The target was a thioredoxin family protein from Halomicrobium.

Target sequence: MSVTLKDFYADWCGPCKTQDPILEELEEDWPDVDFEKVDVDEEQDVANEYQVRSLPTLVVENDDGVVERFVGVTQRDDLEEALQTAEA

Starting nanobody, numbered sequentially along the chain: QVQLQESGGGLVQAGGSLRLSCAKSGRTSSPSRWGWFRQAPGKEREFVAAIIGSGDRTNYADSVKGRFTILRDKGMNTAYLQMNSLEPEDTAVYYCAAAVDDVNGDAVELFWGQGTQVTVSS

Here is the predicted structure of the unmutated complex.
Amino acid sequence: MSVTLKDFYADWCGPCKTQDPILEELEEDWPDVDFEKVDVDEEQDVANEYQVRSLPTLVVENDDGVVERFVGVTQRDDLEEALQTAEA
Amino acid sequence: QVQLQESGGGLVQAGGSLRLSCAKSGRTSSPSRWGWFRQAPGKEREFVAAIIGSGDRTNYADSVKGRFTILRDKGMNTAYLQMNSLEPEDTAVYYCAAAVDDVNGDAVELFWGQGTQVTVSS
């Protein structure tokens, strides 16, 4: 399974800055996962497709579709559970 | 149930000025951030300007730097876009956006206005 974690963010989003270091550390331990950052100010069509209404929004998906969606600052343990599910 | 309403658009000659206003109603919380975006016919919506926090940080698109100024009323539900030295290429529908922090500070919620037309004639 190809696994992607999409991070919907904006430069002006305070909670997104809290989320960033969590994702940076997670990425180091999950090199086979594609960590994609989506700037909602520049990629409005993608943000609309995923119906993003709050930031940060994190979407874990694989070849079968969306596995899990998180709204707001999300801790590493919850993200890892979703990534493990997406790889299975 | 936050609502944003733009006003101040209209027709103006090249070289002229307009001030757009954006009023927020609904929730009493002041937005932590305001933004202005625009969409010209046949183009994708593009970023114009943003003001973050108490008004100490602003960002502008390169195409409007030095000509446009974003402002906000502190503690009020209004933001502004002062547009000077307008060019025909500035013709677009202008949208305001606001971000309101949630109670826990873990997220921001995004709101958009309906848009106001700005037309700059040669």

All structures and binding outcomes here were computed predictions, and none was checked by experiment.

## Mutant 1: S32Y

The first mutation was S32Y, and the prediction was enhanced binding. Serine at this CDR1 position had made no lasting contact, whereas tyrosine lay against W12, in a target loop, and hydrogen bonded to its backbone. A ring tipped with a hydroxyl can do both jobs at a distance that serine cannot span. The binder's neighbouring R33 also gained a salt bridge to target D41, so part of the benefit may have been indirect. This mutant became the incumbent, the design on which further mutations were made.

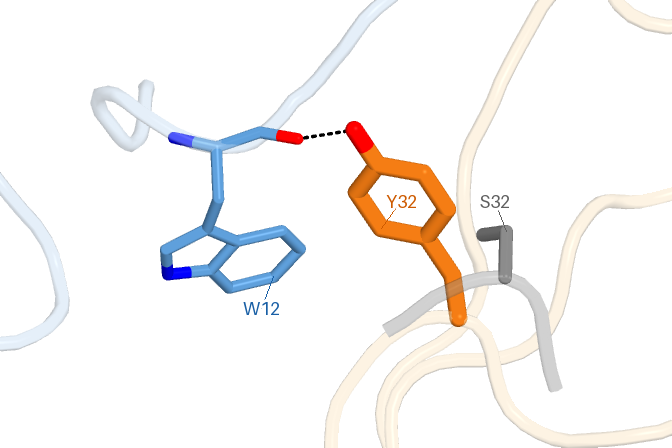
S32Y beside target W12, with the old side chain in gray, the new one in orange and the target in blue. Each close-up shows one of several predicted models, with close polar atoms joined by dashes; the discussion ignores those that don't recur across predictions.

## Mutant 2: I52T/A107S

I52T/A107S made predicted binding much weaker than the incumbent's. In CDR2, I52 had rested against target W12, and the smaller, more polar threonine lost that contact. In CDR3, serine at 107 only grazed the target around P15, S54 and G72, much as alanine had. Lost hydrophobic cover on W12 seemed the likelier cause, although the mutations were not tested separately.

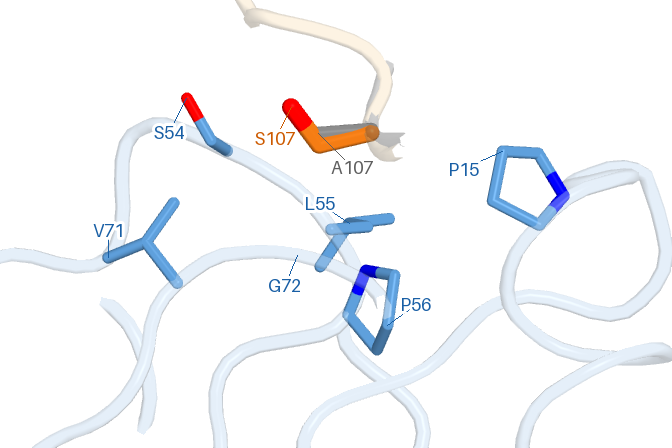
A107S with target P15, S54, L55, P56, V71 and G72.

## Mutant 3: D106N/A107G/V108M

There was reason to expect that D106N/A107G/V108M greatly weakened binding. In the incumbent, this stretch of CDR3 paired its backbone with the target's, D106 with target V73 and V108 with target L55, while the valine side chain met target W12 and P15. The mutant could not be placed reliably on the target, leaving no new contacts to interpret and no way to single out one mutation.

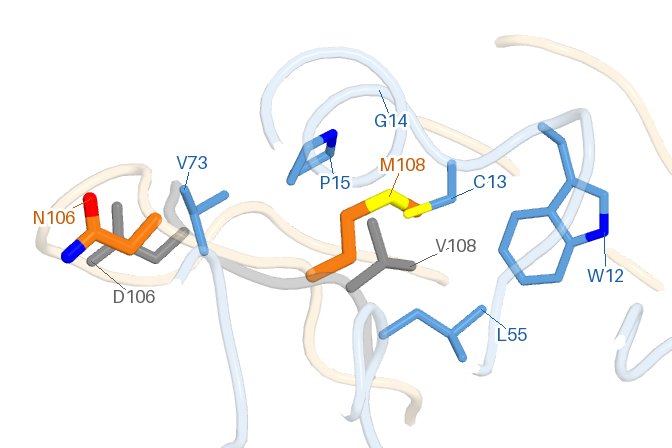
V108M and D106N with target W12, C13, G14, P15, L55 and V73.

## Mutant 4: Y32G

Carrying Y32G, the nanobody was predicted to bind worse than the incumbent. Glycine has no side chain, and both the packing against target W12 and the hydrogen bond to its backbone disappeared. The binder's W112 also lost contact with target Q44. Together with the first mutant, this suggested that tyrosine's reach was useful here.

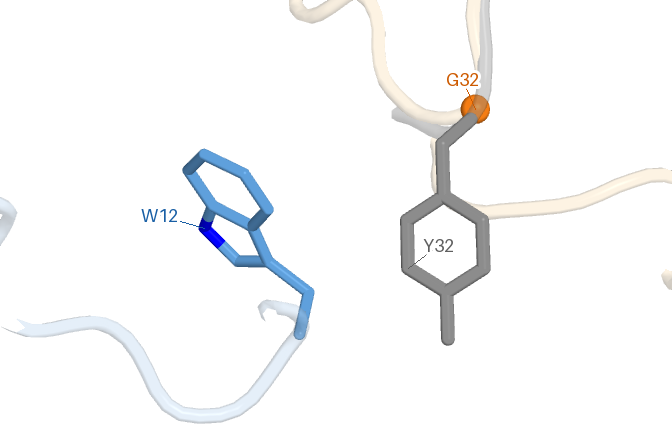
Y32G beside target W12.

## Mutant 5: R33I/V108M

Predicted affinity for the R33I/V108M mutant fell sharply. Isoleucine at 33 still touched target W12 but, being uncharged, could not keep arginine's salt bridge to target D41. Methionine at 108 retained valine's contacts, while the binder's Y32 stopped packing against W12. The missing charge pair was a plausible cause, though the double mutant could not establish it.

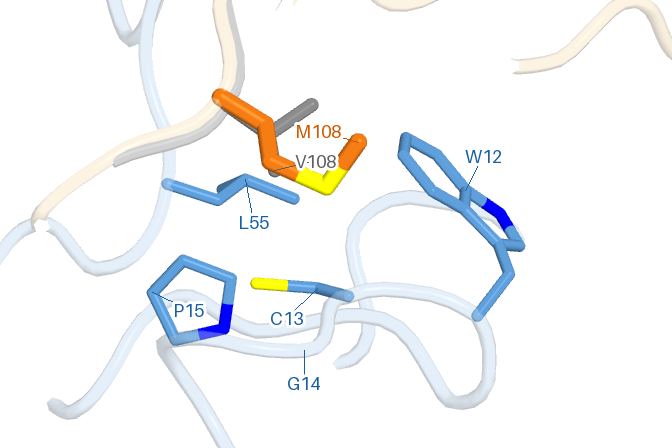
V108M with target W12, C13, G14, P15 and L55.

## Mutant 6: L110F

Next came L110F, for which the prediction was reduced binding. Like leucine, phenylalanine at this CDR3 position sat against target W12, R53 and L55 and kept a backbone hydrogen bond with R53, so the local contacts did not explain the result. Farther away, the binder's F37 and W112 lost contact with target Q44, perhaps because the bulkier ring shifted how the nanobody sat.

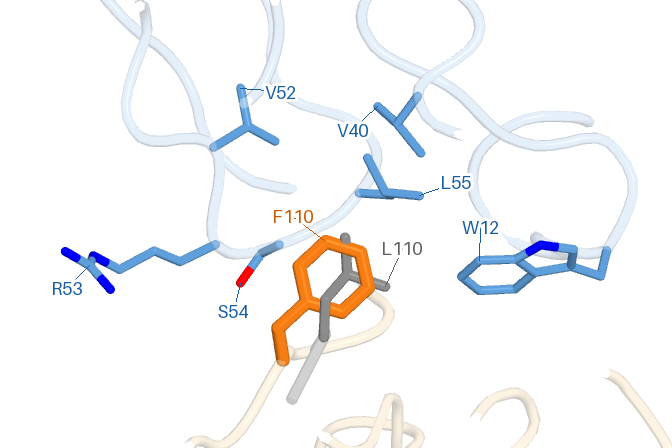
L110F among target W12, V40, V52, R53, S54 and L55.

## Mutant 7: L110V

L110V made modelled binding weaker. The backbone hydrogen bond to target R53 survived, but the shorter side chain no longer packed against target W12, R53 or L55. With both a larger and a smaller hydrophobic residue faring worse, position 110 appeared to need leucine's particular length and shape.

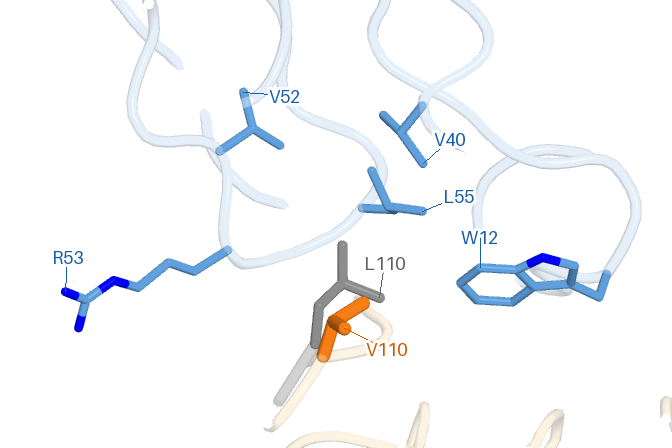
L110V among target W12, V40, V52, R53 and L55.

## Mutant 8: V108L

There was reason to expect stronger binding from V108L. Leucine preserved valine's contacts with target W12 and P15 and its backbone hydrogen bond to target L55, and it also reached target C13. Its extra carbon probably filled this largely nonpolar patch more completely without disturbing the backbone pairing. V108L joined S32Y in the incumbent.

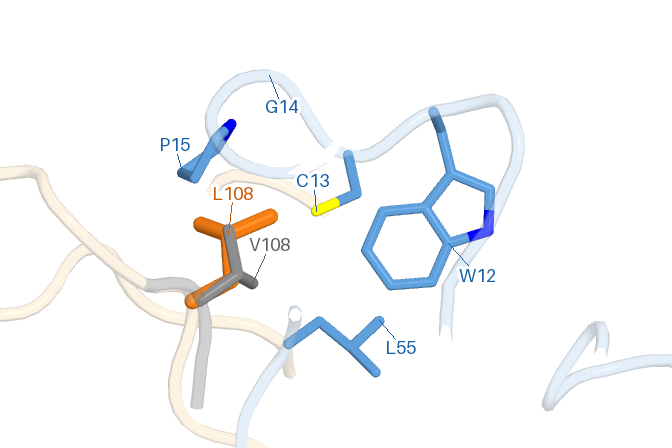
V108L with target W12, C13, G14, P15 and L55.

## Mutant 9: R33M

With R33M, the nanobody was predicted to bind far worse than the incumbent. Methionine is long and flexible like arginine, and it still leaned on target W12, but the salt bridge to target D41 was gone. Because this mutation came alone, it gave clearer evidence than mutant 5 that packing at 33 was insufficient and that the positive charge probably mattered.

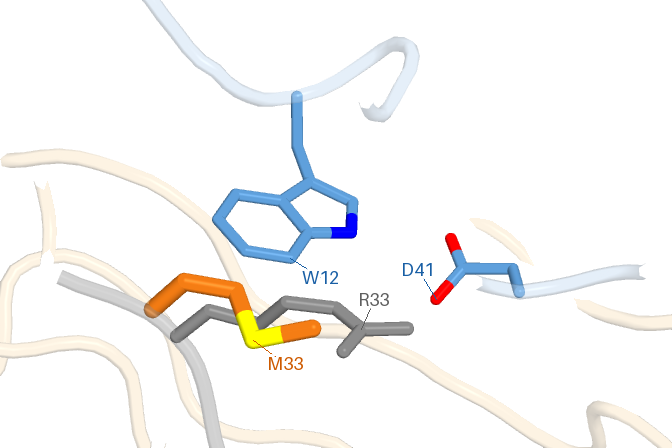
R33M with target W12 and D41.

## Mutant 10: I52V/D101Y

Predicted affinity went up for I52V/D101Y. In CDR3, D101 had had no stable partner, whereas tyrosine settled against target P15, and aromatic rings often pack well on proline. Valine at 52 stayed hydrophobic but only brushed target W12. Elsewhere in the binder, Y32 lost its packing on W12 and framework R45 gained a backbone hydrogen bond to target Q44. The proline contact may have outweighed the losses, but neither mutation was isolated. Both were carried forward.

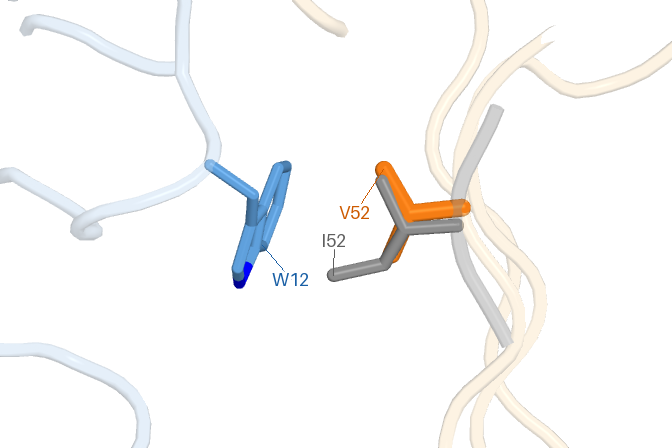
I52V beside target W12.

## Mutant 11: Y32L/R33I/A99Y

For Y32L/R33I/A99Y, the prediction was greatly reduced binding. All three original residues lay near target W12, with R33 and CDR3's A99 against it and Y32 just skimming it. No dependable arrangement of the mutant complex emerged. Removing the partner of target D41 could have hurt, as could crowding W12 with a tyrosine in place of alanine, but both explanations remained conjecture.

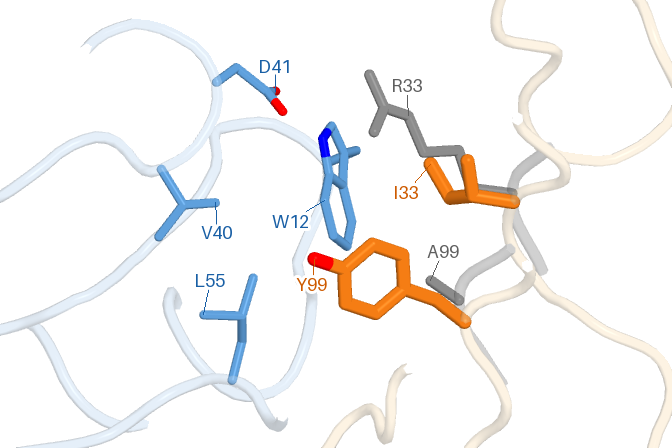
A99Y and R33I with target W12, V40, D41 and L55.

## Mutant 12: Y32M/R33F/A107K

Y32M/R33F/A107K made computed binding much weaker. The arginine that paired with target D41 was again removed, and a long, charged lysine replaced an alanine lying close to target P15, S54, L55 and G72. The nanobody's placement was too uncertain to yield contacts. Since replacing R33 alone had already been costly, the result said little about the other two mutations.

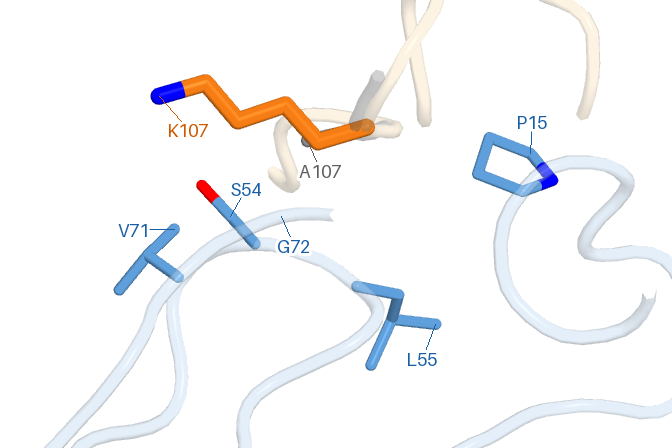
A107K with target P15, S54, L55, V71 and G72.

## Mutant 13: V103P/D106N/A107S

There were grounds to expect that V103P/D106N/A107S strengthened binding. Contacts at these CDR3 positions did not explain why: 103 still had no steady partner, 106 kept its backbone hydrogen bond to target V73, and 107 touched the target only lightly. The binder's F37 gained contact with target D41, while its L108 lost contact with target P15. Proline may have stiffened the loop, or removing a negative charge may have helped. All three mutations entered the incumbent, showing that D106N and A107S, each part of an earlier losing mutant, were tolerable in this setting.

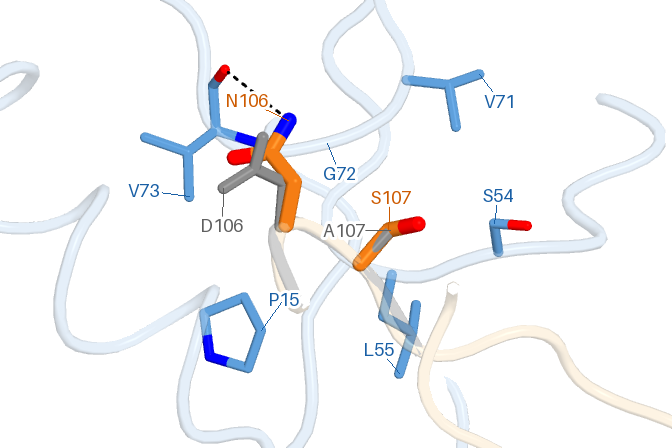
D106N and A107S with target P15, S54, L55, V71, G72 and V73.

## Mutant 14: D102S

Carrying D102S, the nanobody was predicted to bind about as well as the incumbent. Neither aspartate nor serine at this CDR3 position engaged the target consistently. The binder's R45 gained a hydrogen bond to target Q44 and its L108 regained target P15, but these brought no evident advantage, and the mutation was not kept.

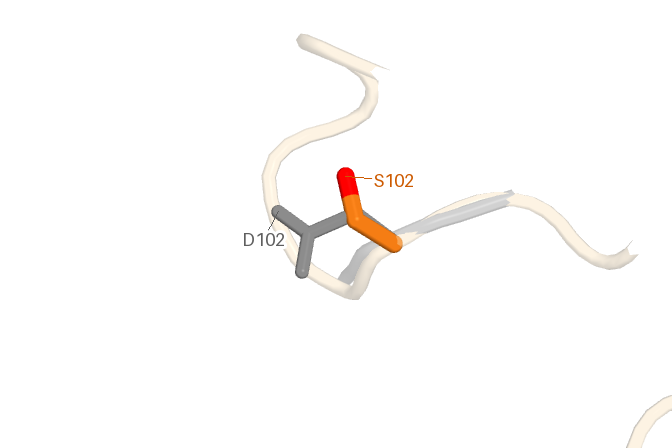
D102S, with no target residue near enough to be drawn.

## Mutant 15: S29E/D102S

Predicted affinity for S29E/D102S stayed about the same. Position 29 in CDR1, like 102, had no persistent target contact before or after. Some framework contacts with target D41, Q44 and D45 rearranged without apparent net effect, and the incumbent stood.

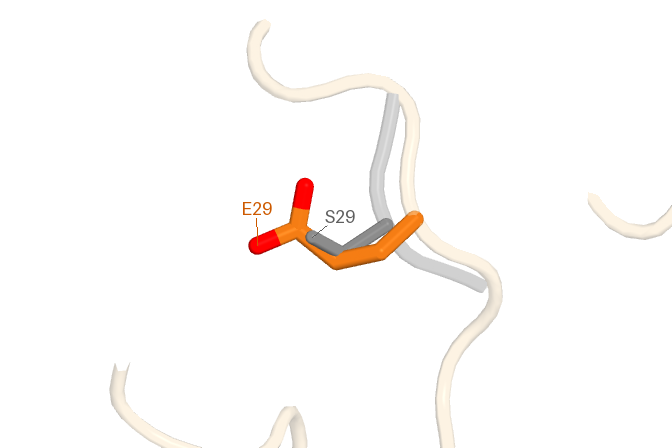
S29E, with no target residue within drawing range.

## Mutant 16: R33G/S107G

R33G/S107G was tried next, and the prediction was a large loss of binding. Glycine at 33 gave up both the packing on target W12 and the salt bridge to target D41, while glycine at 107 remained in marginal contact. The binder's Y32, L108 and L110 picked up contacts around target W12 and P15, evidently too little to compensate. The result fitted the other replacements of R33, though a more flexible CDR3 could also have contributed.

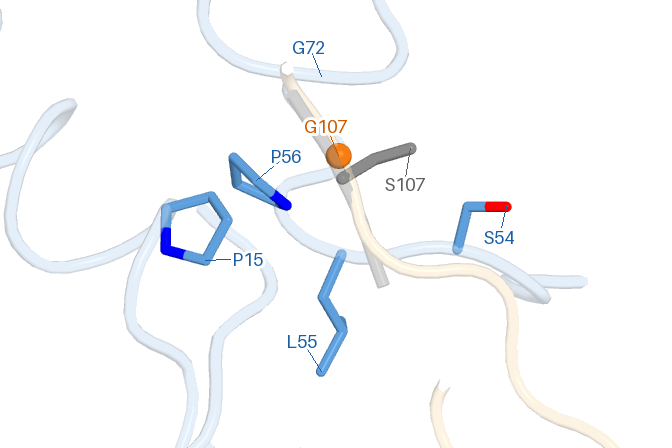
S107G with target P15, S54, L55, P56 and G72.

## Mutant 17: N104D

There was reason to expect that N104D left binding essentially unchanged. Neither asparagine nor the similarly shaped aspartate held a target contact from this CDR3 position, so the added charge presumably had little to act on. The mutation was not retained.

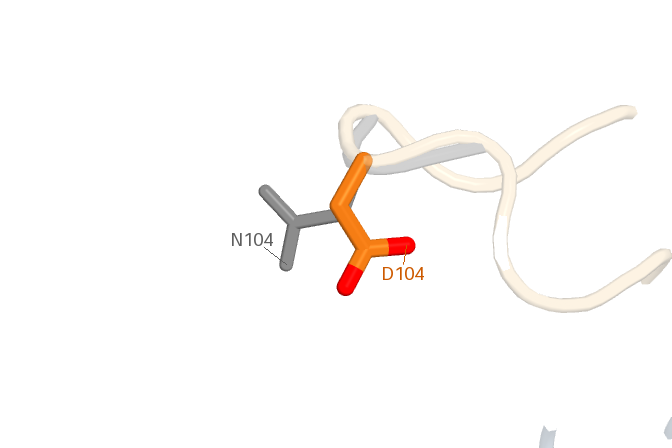
N104D, with no target residue close enough to appear.

## The final design

The best design overall was mutant 13, carrying S32Y/I52V/D101Y/V103P/D106N/A107S/V108L relative to the start. It was predicted to bind far better than the starting nanobody, and its interface was modelled with confidence.

Final sequence: QVQLQESGGGLVQAGGSLRLSCAKSGRTSSPYRWGWFRQAPGKEREFVAAIVGSGDRTNYADSVKGRFTILRDKGMNTAYLQMNSLEPEDTAVYYCAAAVYDPNGNSLELFWGQGTQVTVSS

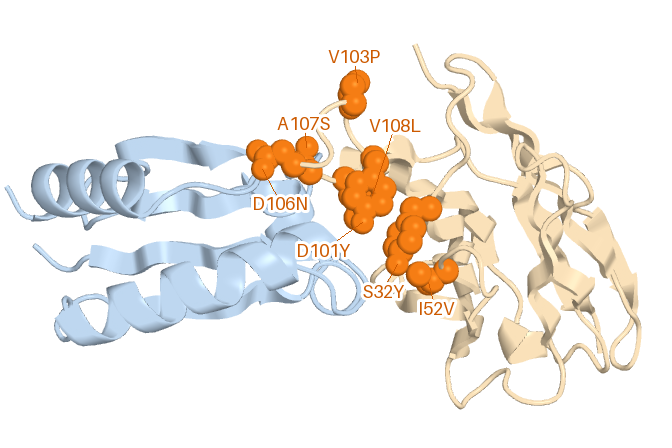
The final complex, with the target in pale blue, the binder in pale orange and the side chains that differ from the start as orange spheres.

## What this target wanted

The predictions favored surrounding target W12 with nonpolar surface, supplied in the final binder by V52, A99, L108 and the side chain of R33. Arginine at 33 also paired with target D41, and every mutant that replaced it fared far worse. Tyrosine at binder position 32 beat serine and glycine, although its contact did not persist in the final complex.

In CDR3, the predictions favored backbone hydrogen bonds from 106, 108 and 110 to target V73, L55 and R53, respectively, with leucine at both 108 and 110. Tyrosine at 101 against target P15, proline at 103, asparagine at 106 and serine at 107 were favored only as parts of combinations. Framework F37 and R45 supported the interface around target D41 and Q44 but were never mutated.

The changes to avoid were removing the binder's R33, swapping its L110 for a larger or smaller side chain and, less certainly, making its position 52 polar. The charge changes at binder positions 29, 102 and 104, which lacked steady contact with the target, offered no predicted gain.